# A minibinder for a bacterial lysozyme: review of interface replacements

The target is a bacterial lysozyme, a member of the enzyme class that cleaves cell-wall peptidoglycan.

Target sequence: MQLSEQGLKLIKSFEGMRLNAYRDTAGVWTIGYGSTRYNDAKRVKPGDKLANESVADTLFRKTLGDYQNAVNKFVTVPLTQNQFDALVSFAYNTGTGALKASTLLTKLNETDYAGAAAQFLIWNKITDPKSKKKIVSDALVTRRKKESQLFLSTTKT

The binder is a helical miniprotein of 93 residues.

Starting binder sequence: DITPEERRDLREVLGTSDDARVEAFYRALQRAARSPDEGAFDRVFRENPDVLERMRRARSSPREYLELLQYVVSVLTDEAAERFLDAAARALQ

Predicted starting complex, target first:
């Protein structure tokens, strides 16, 4: 399966876009919609710039390819387009390794779609850089709710 | 030690502004989270039929249902939240 245009817009709404290279919270050089590497696998460097949003979109669609491939590889049960889009959004944010090891994926591959949808809600914490403790992130709460709602939404037939 | 945000969220789960009721529910969740008993969260639902009924009514709307679940999940550790979700699934079958 491939990400829909609606799924792409959803992920873009969470990631934001910057044409000039910046450091993310982990200090990694990042550009566009959150890419850390270009299509040739070279890392983003300080001072790098993208010409416009269209270039950022092209880079982002290429970056998302690996996440689409991971979801297609890991999931062994039928998915609706909405379910696929939600899983790609989740994997992009948490990492393909986190998805692969998750209870979310285990429940999904056992055909427990409702249980999988609820599992999104657990992934709502960041490590506070000051206290080093896990704390609830309002941004992740919002994102997980939207991803879980999309995952449960089905086309009525 | 419930935070002001957690208190606000649990008011939504209970459908009340009674802070004593909210605090009691918060403490019941924390006791269940620390309990080694596999049925601890099932007991929370049995002892709080108002919460169960509110979640049952919300099941017709995935948005509302997921919001209620999220309010509870957000006051629990990841491990306790998984146990809570399993108990909610059993109670609402």

The site on the target is mostly helical. Ala118, Leu121, Ile122, Val141 and Leu152 offer nonpolar surface, accompanied by polar residues such as Thr103, Gln119, Asn124 and Gln149 and by the positively charged Lys107, Lys125, Lys134 and Lys145. The binder meets this surface with its fifth helix (interface positions 62 to 74) and its sixth (78 to 86).

All structures and outcomes described here are model predictions, and none has been checked by experiment. Each mutant is made from, and compared with, the baseline, meaning the best design up to that point.

## Val73 to Ala and Ser74 to Asn

In the binder's fifth helix, Val73 rests against target Ile122, and its neighbour Ser74 hydrogen-bonds to target Asn124. Replacing them with alanine and asparagine gives a mutant that underperforms the baseline by a wide margin in silico.

No reliable bound arrangement is predicted, so there are no new contacts to inspect. Lost nonpolar bulk, a disturbed hydrogen bond or both could be responsible.

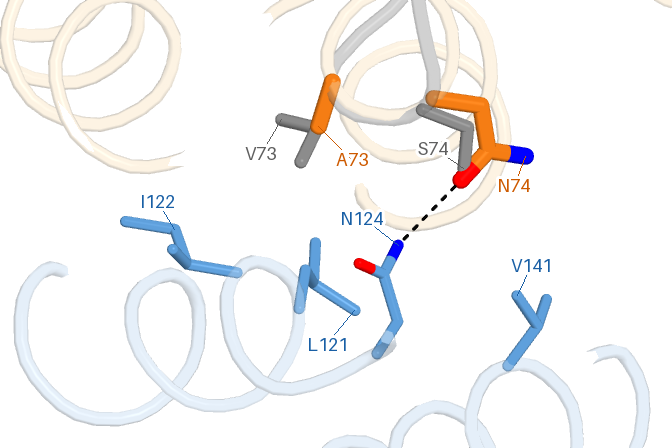
Binder replacements Val73 to Ala and Ser74 to Asn, with old side chains in gray, new ones in orange, and target Leu121, Ile122, Asn124 and Val141 in blue. These views use one predicted model apiece and draw its polar contacts as dashes; the discussion ignores those that don't recur across predictions.

## Gln70 to Asn and Ser74 to His

Binder Gln70 lies against target Leu121 and Val141 and hydrogen-bonds to the Val141 backbone. It is shortened to asparagine, while Ser74, the partner of target Asn124, becomes histidine. In silico, the pair greatly underperforms the baseline.

Asn70 keeps only the Leu121 contact, and His74 merely grazes Asn124 and Val141. Both hydrogen bonds are gone, plausibly because the shorter amide cannot reach the backbone and the ring cannot sit where the small hydroxyl does.

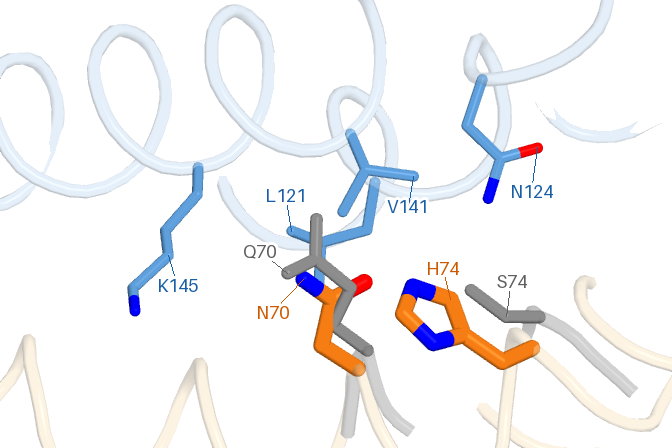
Gln70 to Asn and Ser74 to His, beside target Leu121, Asn124, Val141 and Lys145.

## Ala81 to Asn

Ala81, in the binder's sixth helix, sets its methyl group against target Ile122. With asparagine there, the mutant underperforms in silico, and the starting design remains the baseline.

Asn81 still touches Ile122, but the hydrogen bond from binder Ser74 to target Asn124 disappears. A larger, polar group may fit poorly here and shift the neighbouring helix.

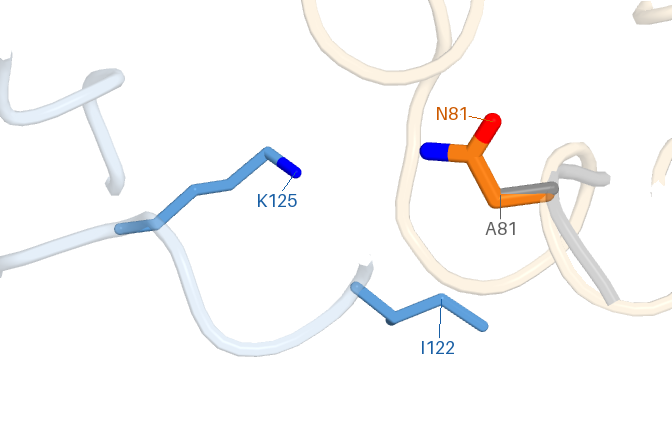
Ala81 to Asn, with target Ile122 and Lys125.

## Glu82 to Ser

Binder Glu82, also in the sixth helix, hydrogen-bonds to target Thr103 and leans on both Thr103 and Ile122. The serine mutant outperforms the starting design in silico and becomes the baseline.

Ser82 gives up those contacts and forms a hydrogen bond with target Gln119. A short, neutral side chain may let the helix settle more comfortably beside Ile122. In this new baseline, binder Val73 also reaches target Leu121, and binder Asp78 also pairs with target Lys134.

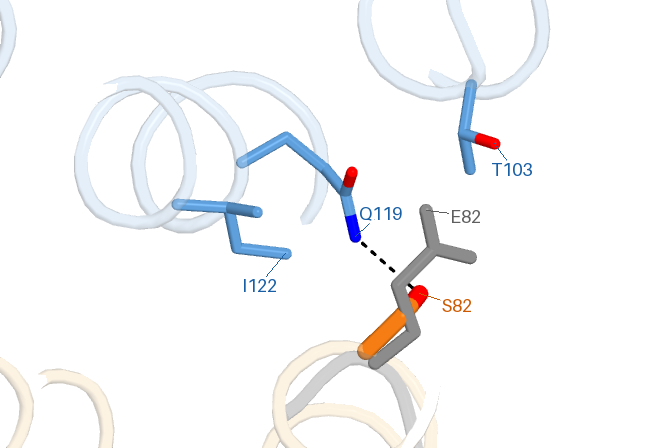
Glu82 to Ser, near target Thr103, Gln119 and Ile122.

## Asp78 to Met and Leu85 to His

Both replacements fall in the binder's sixth helix. Asp78 touches target Ile122 and forms salt bridges with Lys125 and Lys134, while Leu85 covers target Ala118 and Ile122. This mutant heavily underperforms the baseline in silico.

The binder can no longer be placed on the target with confidence. Methionine removes the charge that complements the lysines, and histidine brings a polar ring to a nonpolar patch, so either could account for the result.

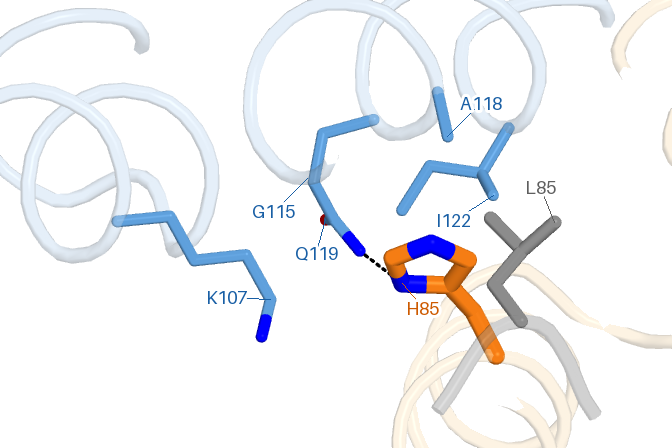
Leu85 to His, among target Lys107, Gly115, Ala118, Gln119 and Ile122.

## Leu69 to Ala and Val73 to Ala

Binder Leu69 contacts target Leu121, and Val73, a helical turn further on, contacts both Leu121 and Ile122. Trimmed to alanine at both positions, the design underperforms severely in silico.

Its position on the target becomes uncertain. The likely cause is that methyl groups are too small to cover the target's hydrophobic pair, though the share of each replacement is unknown.

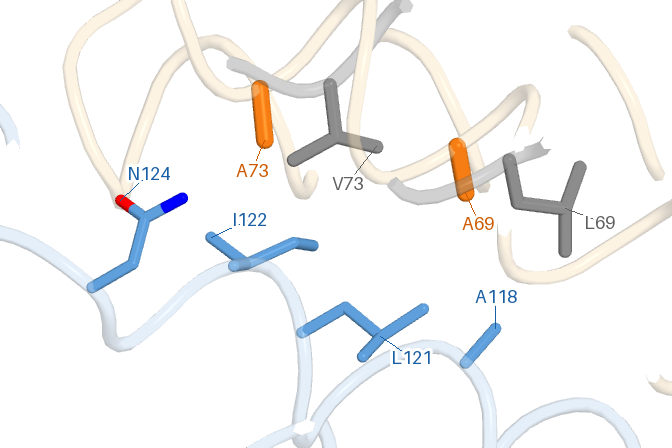
Leu69 to Ala and Val73 to Ala, opposite target Ala118, Leu121, Ile122 and Asn124.

## Glu67 to Leu

Glu67, in the binder's fifth helix, forms a salt bridge with target Lys145. Leucine in its place underperforms the baseline in silico.

Leu67 makes only glancing contact with the lysine, and binder Pro62 loses its contact with target Leu152. The position appears to benefit from a negative charge, for which nonpolar bulk is a poor substitute.

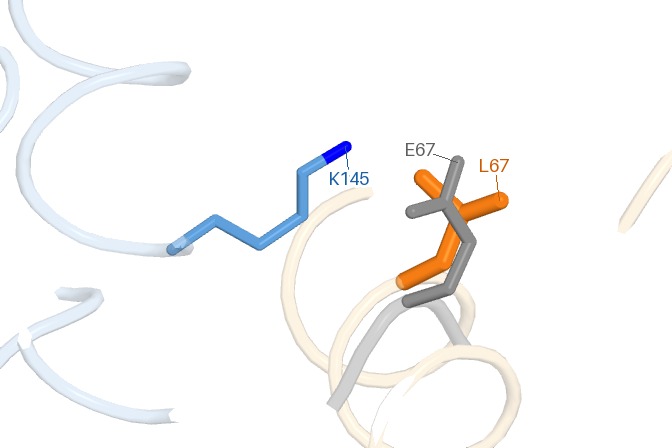
Glu67 to Leu, next to target Lys145.

## Leu66 to Ile and Asp78 to Pro

Binder Leu66 sits against target Ser148, Gln149 and Leu152. It becomes isoleucine, while proline replaces Asp78, which touches target Ile122 and pairs with Lys125 and Lys134. In silico, the baseline outperforms this mutant.

Ile66 keeps the leucine's contacts and adds target Leu121 and Lys145, and binder Glu67 now lies against Lys145 too. Pro78 retains Ile122 but has no salt bridges. Their loss may outweigh the added contacts, although isoleucine is not tested alone and could carry its own cost.

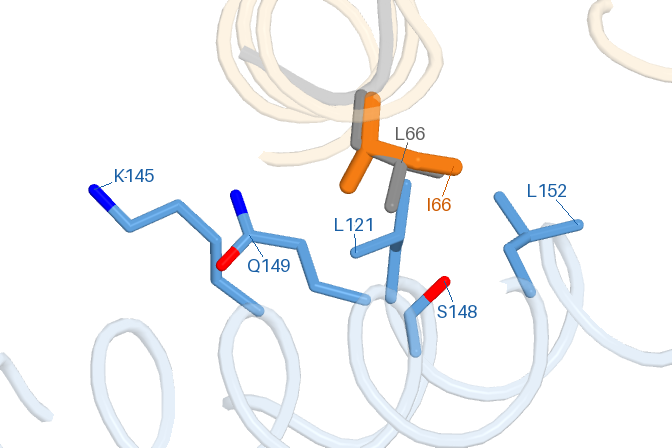
Leu66 to Ile, with target Leu121, Lys145, Ser148, Gln149 and Leu152.

## Arg63 to Tyr and Asp86 to Glu

These binder positions lie at opposite ends of the interface: Arg63 just brushes target Gln149, and Asp86 forms a salt bridge with target Lys107. The mutant carrying tyrosine and glutamate underperforms by a large margin in silico.

Tyr63 makes fuller contact with Gln149 and Glu86 keeps the salt bridge, so the local contacts do not explain the drop. Binder Ser82 does lose its hydrogen bond to target Gln119, which may signal a shift of the sixth helix.

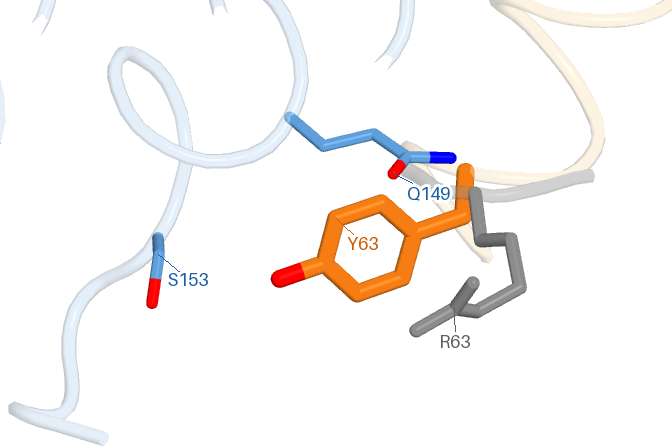
Arg63 to Tyr, alongside target Gln149 and Ser153.

## Val73 to Lys

Here binder Val73, which nestles against target Leu121 and Ile122, is replaced on its own. Lysine drastically underperforms valine in silico.

The prediction yields no dependable complex. A long, charged side chain is probably costly to bury against these hydrophobic residues, particularly at a site already rich in lysines.

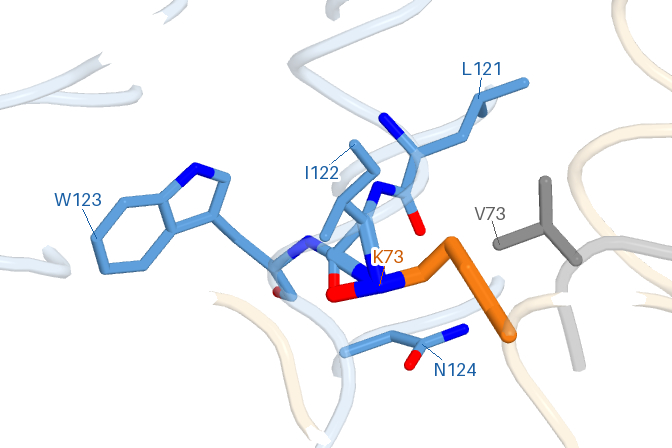
Val73 to Lys, with target Leu121, Ile122, Trp123 and Asn124.

## Leu66 to Ser

Serine replaces binder Leu66, the side chain that spans target Ser148, Gln149 and Leu152. The baseline far outperforms this mutant in silico.

Ser66 hydrogen-bonds to Gln149, but the leucine's packing is lost, as is the salt bridge from binder Glu67 to target Lys145. The new hydrogen bond apparently cannot make up for the nonpolar bulk that seats this end of the helix.

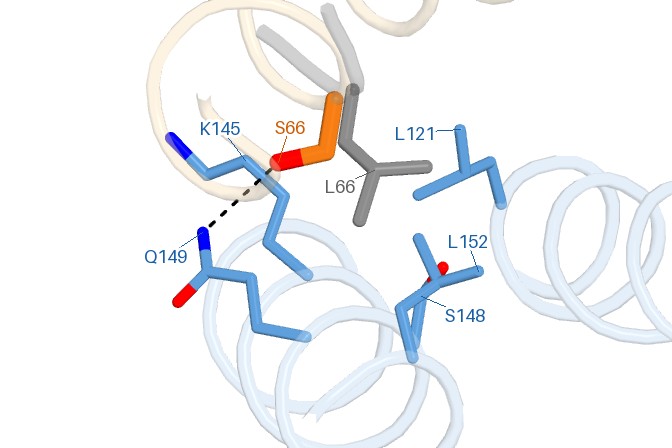
Leu66 to Ser, facing target Leu121, Lys145, Ser148, Gln149 and Leu152.

## Arg63 to Ala and Glu67 to Asp

Two side chains of the binder's fifth helix are shortened: Arg63, in marginal contact with target Gln149, and Glu67, salt-bridged to target Lys145. This mutant outperforms the baseline in silico, and both replacements are carried forward alongside Ser82.

Asp67 keeps the salt bridge and also rests against Lys145. Ala63 only skims Lys145 and Gln149, and binder Pro62 loses contact with target Leu152. The gain may come from a closer fit of the acid, from removing a positive charge near the lysine, or from both.

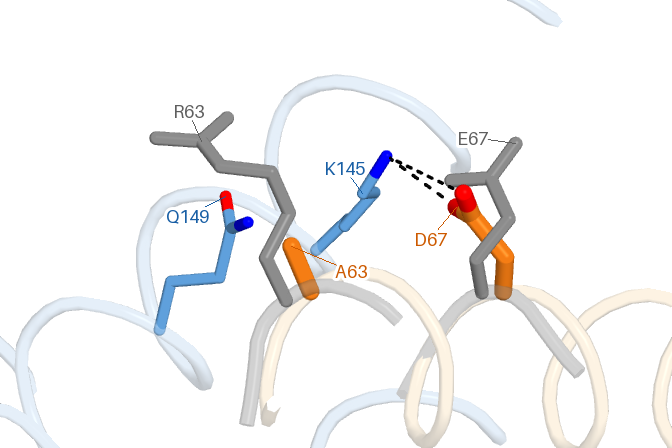
Arg63 to Ala and Glu67 to Asp, near target Lys145 and Gln149.

## Ala63 to His and Val73 to Thr

Binder Ala63, lightly touching target Lys145 and Gln149, becomes histidine. Val73, seated on target Leu121 and Ile122, becomes threonine. In silico, the combination underperforms the new baseline by a long way.

His63 remains as peripheral as the alanine, while Thr73 loses Ile122 and only grazes target Leu121 and Lys125. Binder Gln70 regains its hydrogen bond to the target Val141 backbone, absent in the baseline, without rescuing the design. Threonine resembles valine in shape, so its polarity is a plausible cause, though His63 may contribute.

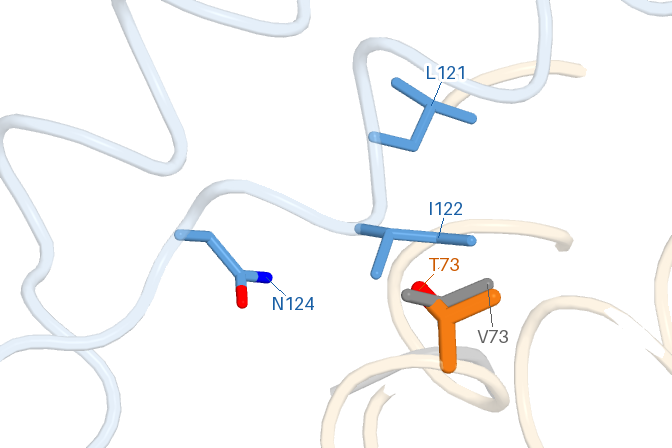
Val73 to Thr, beside target Leu121, Ile122 and Asn124.

## Leu85 to Pro

Leu85 extends from within the binder's sixth helix onto target Ala118 and Ile122. The proline mutant greatly underperforms the baseline in silico.

No trustworthy binding geometry emerges. Proline lacks the backbone amide hydrogen that a helix uses, so it probably distorts the helix as well as removing the leucine's nonpolar contact.

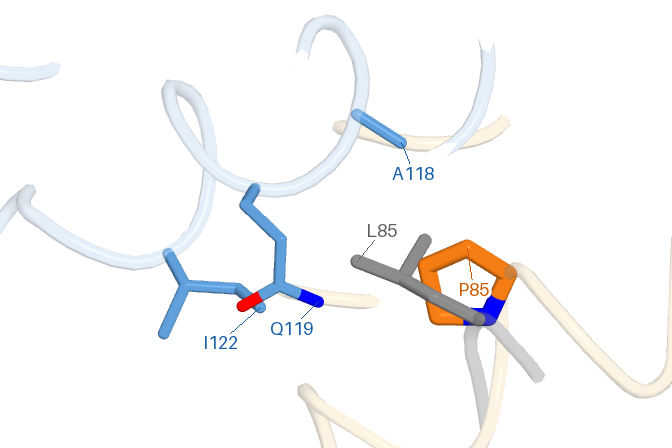
Leu85 to Pro, with target Ala118, Gln119 and Ile122.

## Val73 to Ile and Ala81 to Tyr

Both replacements enlarge the binder around target Ile122, which Val73 and Ala81 each contact; Val73 also meets target Leu121. The resulting mutant underperforms heavily in silico.

Ile73 keeps the valine's contacts, and Tyr81 stays on Ile122 while hydrogen-bonding to the backbone of target Ala118. Binder Pro62 and Leu69 gain contacts with target Leu152 and Ala118, respectively. However, binder Gln70 leaves target Val141, Leu85 leaves Ile122, and Ser74 loses its hydrogen bond to target Asn124. That bond also breaks with Ala81 to Asn, which suggests crowding at position 81, although an effect of Ile73 cannot be excluded.

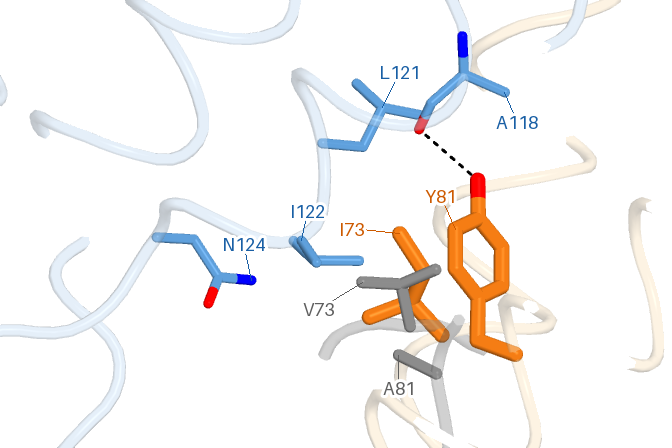
Val73 to Ile and Ala81 to Tyr, with target Ala118, Leu121, Ile122 and Asn124.

## The final design: Arg63 to Ala, Glu67 to Asp and Glu82 to Ser

The best design overall carries these three replacements. It far outperforms the starting design in silico, and its interface is predicted with confidence.

Final binder sequence: DITPEERRDLREVLGTSDDARVEAFYRALQRAARSPDEGAFDRVFRENPDVLERMRRARSSPAEYLDLLQYVVSVLTDEAASRFLDAAARALQ

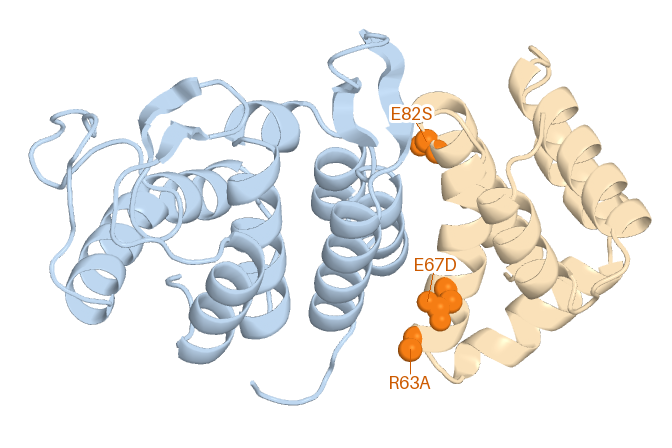
The whole final complex, with the target in pale blue, the binder in pale orange, and the changed binder side chains Ala63, Asp67 and Ser82 as orange spheres.

## What this target wants from a binder

The predictions favor a closely fitted nonpolar centre, with binder Leu69, Val73, Ala81 and Leu85 covering target Ala118, Leu121 and Ile122. They also favor a bulky hydrophobic residue at position 66, against target Leu152. Single replacements support the choices at positions 66, 73, 81 and 85, whereas Leu69 is changed only in a pair.

Around that centre, the favored design sets acids opposite the target's lysines: Asp67 with Lys145, Asp78 with Lys125 and Lys134, and Asp86 with Lys107. Small hydroxyl side chains at positions 74 and 82 hydrogen-bond to target Asn124 and Gln119, and binder Gln70 reaches target Leu121 and Val141. Every retained replacement shortens a side chain and leaves the hydrophobic centre intact.

The predictions argue against charge at position 73, and probably against polarity or lost bulk there too. They also disfavor larger residues at 81, serine at 66, proline at 85, and loss of the acid at 67 or, less certainly, at 78. An added contact is a poor guide on its own, since several mutants gain one while losing others and still underperform in silico.